Mutational analysis of a nanobody designed against Coenzyme PQQ synthesis D

The starting design was a 123-residue nanobody that sat against Coenzyme PQQ synthesis D from Intrasporangium mainly through its CDR2 and CDR3 loops. All structures and binding outcomes described here were computed from models of the complex, and none was measured.

Target: MSEVVVRAVEAVDELVVDGEGVVLLGDASGGRVVRLSPLGLAVRSLTRDGMPLGALGAHLAAEFGVPEDGDLEGAVRAVVDDLAAQGLVEVEPEGGGA

Starting nanobody: QVQLVESGGGLVQAGGSLRLSCAASGRTSSILLMGWFRQAPGKERESVAAIDLIFGSTHYADSVKGRFTISRDNSKNTVYLQMNSLKPEDTAVYYCAAAKSILFIGEEDYDYWGQGTQVTVSS

Numbering runs sequentially along each chain, without an antibody scheme. In CDR2, Phe55 lay among the target's Leu39, Leu60, Phe64, Pro67, Leu72, Ala75 and Val79, a hydrophobic pocket formed largely by helices. CDR3 ran along the target's Val34 to Ser37 and reached its helical Asp82 and Gln86. Each variant was compared with the parent sequence, the best design at that point. Mutated residues belong to the nanobody, and the contact partners named for them belong to the target.

The first variant combined Ile102→Tyr, Leu103→Tyr and Phe104→Ala in CDR3. Ile102 had packed against Leu39 and Val79, Leu103 against Asp82, Leu83 and Gln86, and Phe104 against Val34, Leu36, Gln86 and Leu88. Together, the mutations were predicted to make the nanobody bind far worse. No reliable pose emerged. Enlarging two side chains while truncating their neighbor may have spoiled the loop's fit.

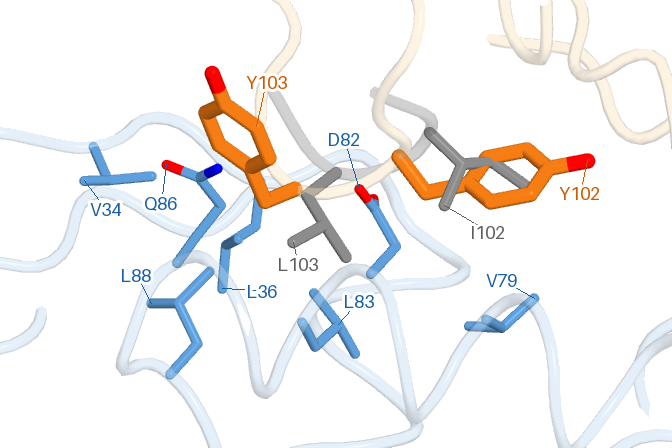
Leu103→Tyr and Ile102→Tyr near Val79, Asp82 and Gln86, with old side chains in gray, new ones in orange and target residues in blue. In every panel, a dashed line is a polar contact in that particular model; the text counts only contacts that most of the models share.

Phe55→Gly, Leu103→Tyr and Phe104→Leu altered the pocket residue and the CDR3 pair touching Gln86. According to the structural model, they greatly decreased binding. The nanobody could not be placed with confidence. Glycine would leave the pocket empty, a plausible cause, although the CDR3 mutations may also have contributed.

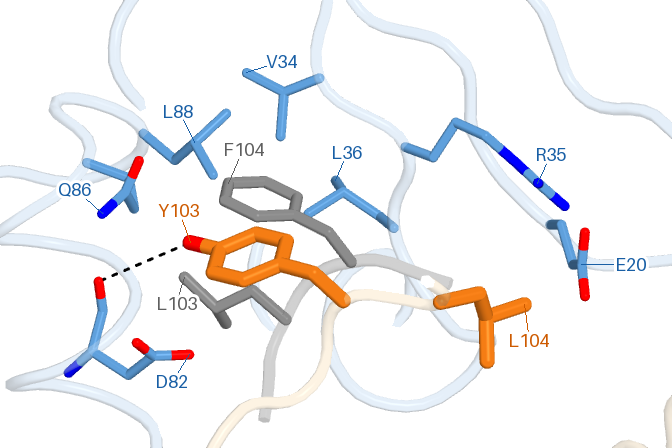
Leu103→Tyr and Phe104→Leu near Val34, Leu36 and Gln86.

Asp52→Glu, Ser101→Gly and Glu108→Asp were tested together. Ser101 had hydrogen-bonded to Asp82, while Asp52 and Glu108 only grazed Leu39 and Val33, respectively. This variant showed reduced predicted binding. Its pose was uncertain, but removing the serine hydroxyl and making CDR3 more flexible could both have played a part.

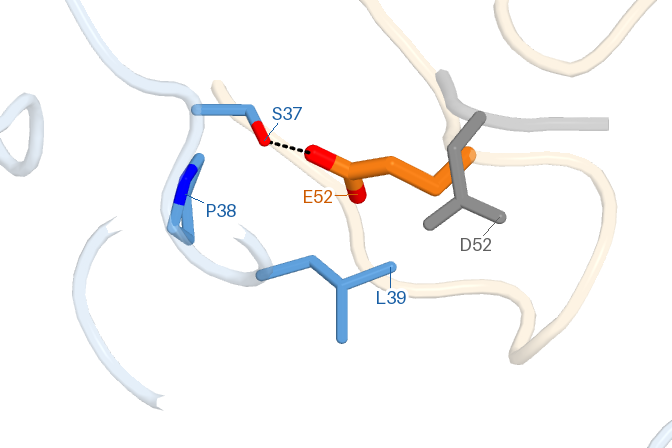
Asp52→Glu beside Ser37, Pro38 and Leu39.

Phe55→Arg, on its own, replaced the ring lying among Leu39, Leu60 and Phe64. The mutation was expected to make the nanobody bind much worse. No dependable complex was obtained, probably because a charged group is costly to bury among hydrophobic side chains and cannot reproduce the ring's packing.

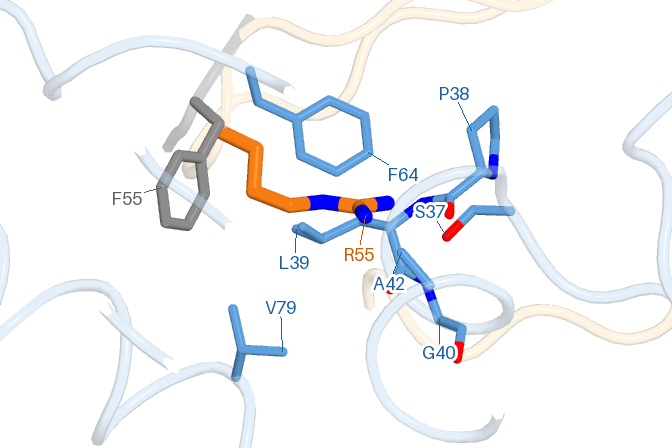
Phe55→Arg near Leu39, Phe64 and Val79, with the variant laid onto the earlier design's pose.

His59→Leu changed a CDR2 residue that rested on Pro38. In the structural model, it left binding essentially unaffected. The leucine made no persistent contact with the target, suggesting that the packing on Pro38 contributed little. The parent sequence was kept.

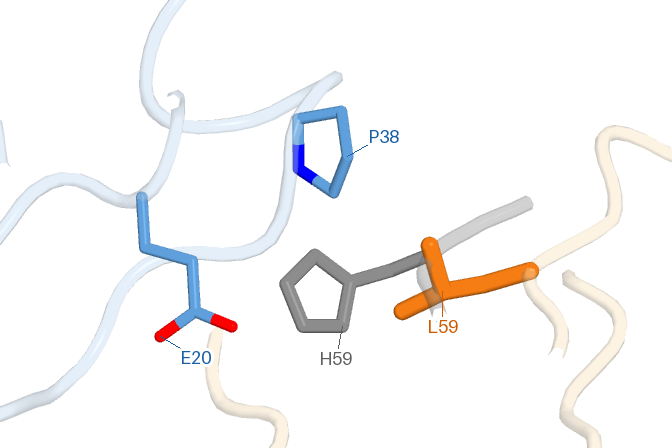
His59→Leu near Glu20 and Pro38.

Ser57→Asn enlarged a CDR2 residue that touched Phe64. The variant showed weaker computed binding. Asn57 still touched Phe64, but in CDR3, Ile102 lost Leu39, and Leu103 lost a hydrogen bond to Ser37 and its packing on Asp82 while gaining Leu88. The larger polar side chain may have shifted how the whole nanobody sat.

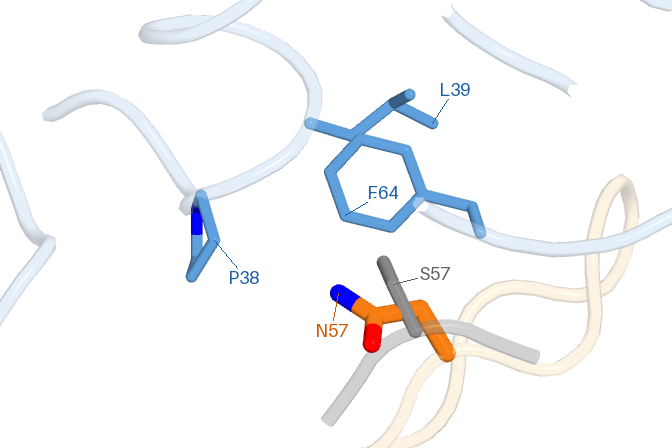
Ser57→Asn near Pro38, Leu39 and Phe64.

Ile54→Met, Ile102→Leu and Leu103→Glu changed residues packed against Ala75, against Leu39 and Val79, and against Asp82, Leu83 and Gln86, respectively. The nanobody was predicted to bind about as well as before, and the parent sequence was retained. Met54 additionally reached Val79, and Leu102 preserved the isoleucine's contacts. Glu103 kept its main-chain pairing with Ser37 but brought a negative charge close to Asp82. Added packing and repulsion may have offset each other.

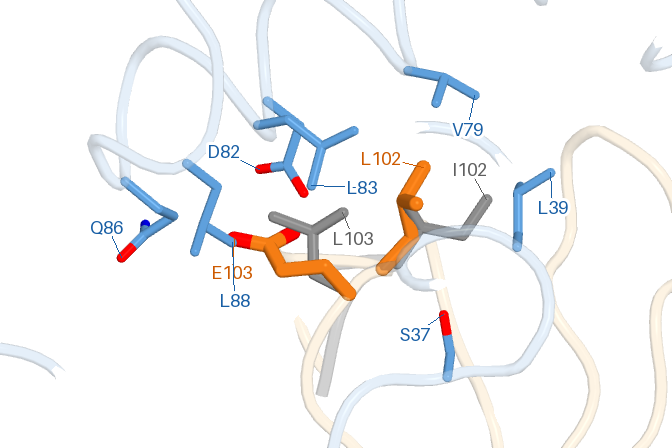
Leu103→Glu and Ile102→Leu near Leu39, Val79 and Asp82.

Ile102→Tyr and Phe104→Ala were next paired with Leu103 left intact, changing the residues against Leu39 and Val79 and against Val34, Leu36, Gln86 and Leu88. According to the model, the pair decreased binding. No clear pose was found, so crowding at 102 could not be distinguished from lost packing at 104. The decline was smaller than in the first variant, suggesting that Tyr103 had carried a cost of its own.

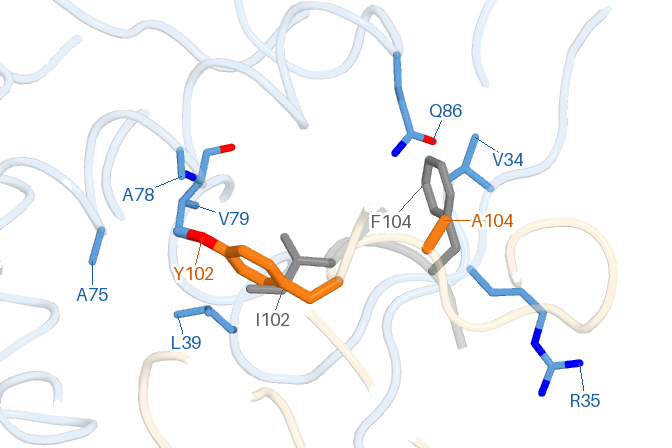
Ile102→Tyr and Phe104→Ala near Val34, Leu39, Val79 and Gln86.

Asp52→Phe and Ile54→Asp altered a residue that brushed Leu39 and one that packed on Ala75. This variant showed sharply reduced predicted binding. Its placement was unresolved. A carboxylate would suit the nonpolar surface around Ala75 poorly, and a ring at 52 might crowd CDR2, but neither effect was isolated.

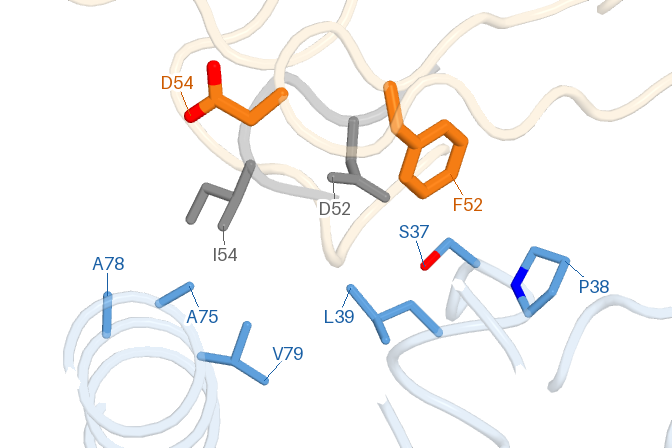
Ile54→Asp and Asp52→Phe near Leu39, Ala75 and Val79.

Ser57→Ala, Ile102→Leu and Ile105→Leu came next. Ser57 had touched Phe64, Ile102 had touched Leu39 and Val79, and Ile105 had packed on Arg35 and Ser37 while pairing with the Arg35 main chain. The mutations were predicted to make the nanobody bind better, and the variant became the parent sequence. Those contacts persisted, and Leu105 added Leu36. That extra packing, or a small nonpolar alanine beside the Phe64 ring, could explain the gain, though the credit could not be divided.

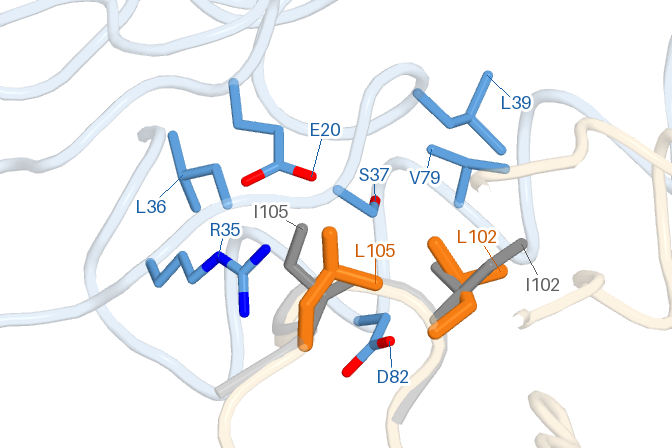
Ile102→Leu and Ile105→Leu near Arg35, Leu36, Leu39 and Val79.

Leu32→Thr and Leu103→Trp changed a CDR1 residue that grazed Asp82 and the CDR3 residue against Asp82, Leu83 and Gln86. The structural model indicated a large decrease in binding. Thr32 had no lasting contact. Trp103 left Gln86, extended to Leu39, Gly40 and Val79, and hydrogen-bonded to Asp82. These added contacts did not explain the decline. The indole may have crowded the space used by Leu102, or the threonine may have disturbed CDR1.

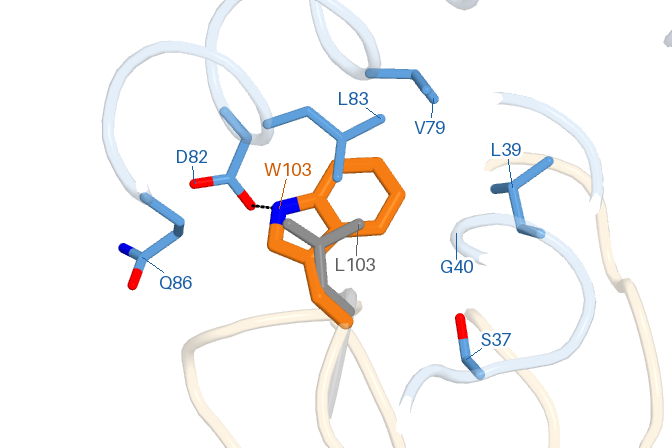
Leu103→Trp among Leu39, Gly40, Val79 and Asp82.

Leu33→Ser and Phe104→Tyr changed a CDR1 residue with no stable target contact and the ring against Val34, Leu36, Gln86 and Leu88. The variant showed improved predicted binding and became the parent sequence. Ser33 also made no steady contact, while Tyr104 lay at a different site, on Ser37 and Pro38. Leu32 now packed on Asp82, and Ile54 gained Ala78 and Val79. The Ser101 hydrogen bond to Asp82 and the Leu103 main-chain pairing with Ser37 were lost, as was a close approach of the nanobody's Asp62 to the like-charged Asp18. Either mutation may have let the loops settle more favorably against the helix.

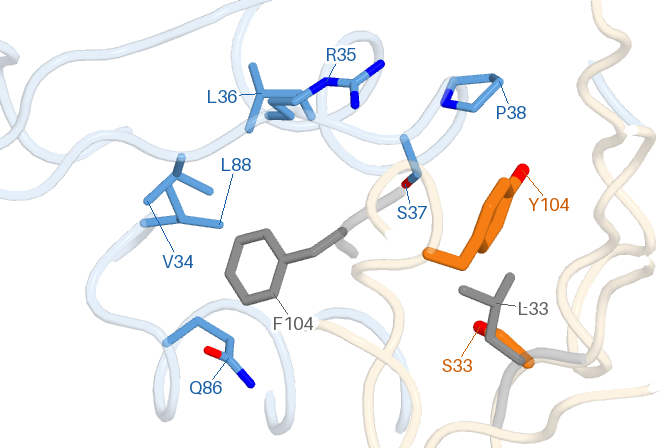
Phe104→Tyr and Leu33→Ser, with the target's Val34, Ser37, Pro38 and Gln86.

Phe55→Asn, Thr58→Asn and Tyr104→His replaced the pocket ring, a residue that skimmed Pro38, and the ring on Ser37 and Pro38. They were expected to make the nanobody bind far worse. No trustworthy pose resulted. A short polar amide would fill the hydrophobic pocket poorly, making Asn55 a likely contributor, although it was not tested alone.

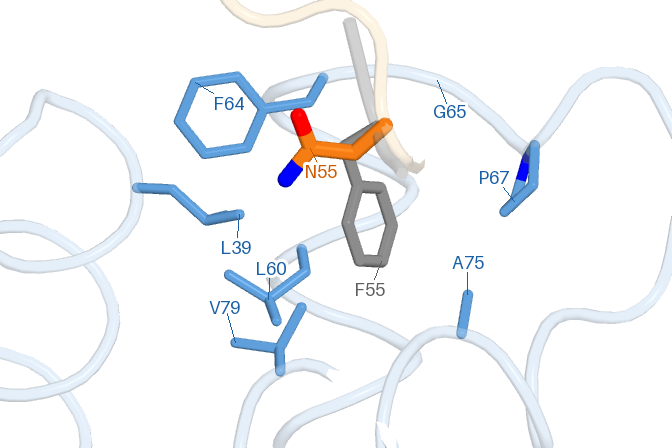
Phe55→Asn near Leu39, Leu60 and Phe64, with the variant laid onto the earlier design's pose.

Ser101→Lys and Leu105→Asp introduced opposite charges into CDR3. Ser101 had been in marginal contact with Asp82 and Gln86, while Leu105 had packed on Arg35 and Ser37 and hydrogen-bonded to Arg35 through its backbone. According to the model, the pair decreased binding. Lys101 packed on Gln86, Asp105 scarcely reached Arg35, and Leu102 lost Leu39. Neither new charge formed a salt bridge with the target, so the lost packing apparently went uncompensated.

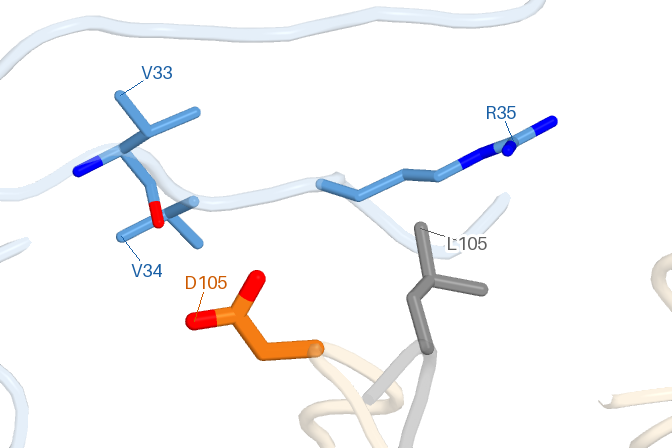
Leu105→Asp beside Val33, Val34 and Arg35, with the old binder laid onto the new pose.

Phe55→Ala alone shortened the residue in the pocket lined by Leu39, Leu60 and Phe64. The variant showed greatly reduced computed binding. It had no well-defined pose. Because alanine adds neither charge nor polarity, the result suggested that the pocket needed a side chain large enough to fill it.

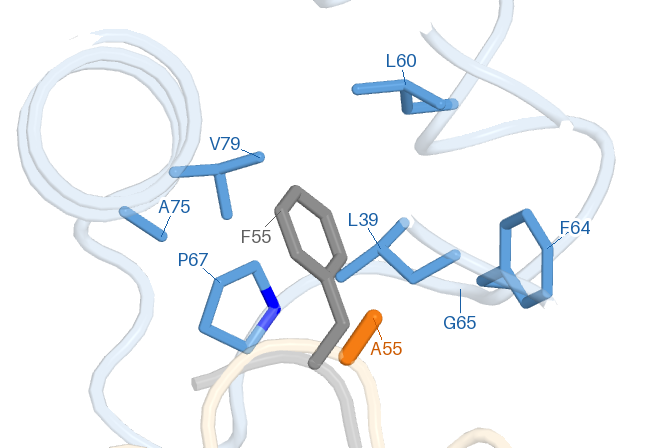
Phe55→Ala among Leu39, Leu60, Phe64 and Val79.

Asp52→Arg, Thr58→Trp and Ser101→Ile enlarged residues that only lightly touched Leu39, Pro38, and Asp82 and Gln86, respectively. The nanobody was predicted to bind much worse. The model gave no convincing placement. These positions may have had little spare room, or their polar groups may have helped to shape the loops.

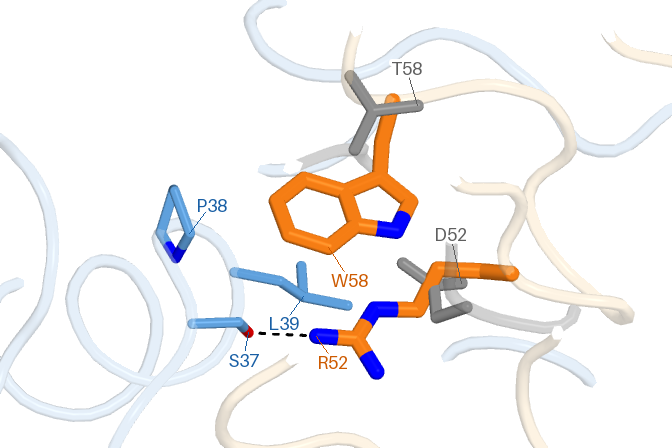
Thr58→Trp and Asp52→Arg near Ser37, Pro38 and Leu39.

Leu102→Ile restored the original residue where leucine had packed on Leu39, Val79 and Asp82 and made backbone hydrogen bonds to Ser37 and Asp82. In the structural model, the mutation increased binding, and it was kept. Ile102 retained those bonds and packed on Leu39 and Leu83. Ser101 gained hydrogen bonds to Asp82 and Gln86, and Leu103 exchanged Val34 for Leu36. The β-branched side chain may have seated the loop better in this background. The earlier gain that included Leu102 may therefore have come from the accompanying mutations.

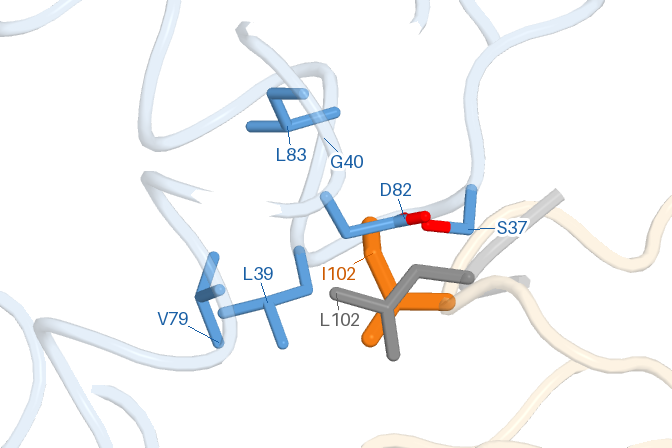
Leu102→Ile near Ser37, Leu39, Asp82 and Leu83.

This last variant was the best overall. It differed from the start by Leu33→Ser, Ser57→Ala, Phe104→Tyr and Ile105→Leu, had a confidently modeled interface, and was predicted to bind far better than the starting design.

Final nanobody: QVQLVESGGGLVQAGGSLRLSCAASGRTSSILSMGWFRQAPGKERESVAAIDLIFGATHYADSVKGRFTISRDNSKNTVYLQMNSLKPEDTAVYYCAAAKSILYLGEEDYDYWGQGTQVTVSS

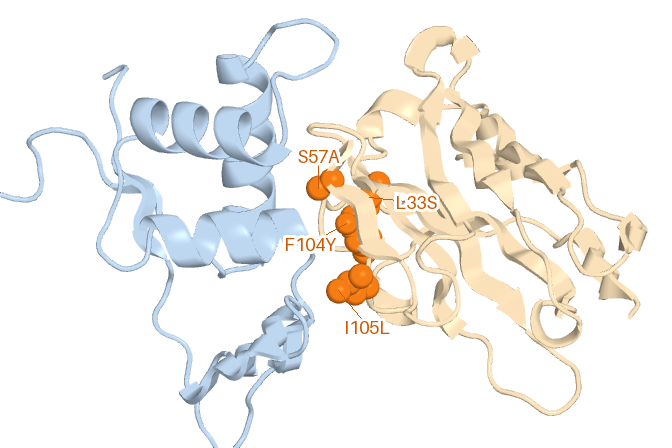
The final complex, with the target in pale blue, the nanobody in pale orange and side chains differing from the start as orange spheres.

The predictions favored, above all, a large hydrophobic ring at nanobody position 55, filling the target pocket around Leu39, Leu60, Phe64 and Val79. Every variant lacking Phe55 fared far worse, including the single arginine and alanine mutations. Beside it, they favored a nonpolar residue at 54 against Ala75, Ala78 and Val79, and a small residue at 57 against Phe64.

In CDR3, the models favored serine at 101 for hydrogen bonding to Asp82 and Gln86, and isoleucine at 102, with its side chain on Leu39 and Leu83 and its backbone bonded to Ser37 and Asp82. The best design had leucines at 103 and 105, both against Leu36, and tyrosine at 104 on Ser37 and Pro38, although none of these was tested singly. The models argued against emptying or charging the pocket and against asparagine at 57. Less certainly, since the evidence came from combined mutations, they disfavored aromatic rings at 102 or 103, aspartate at 54 or 105, and replacement of Asp52.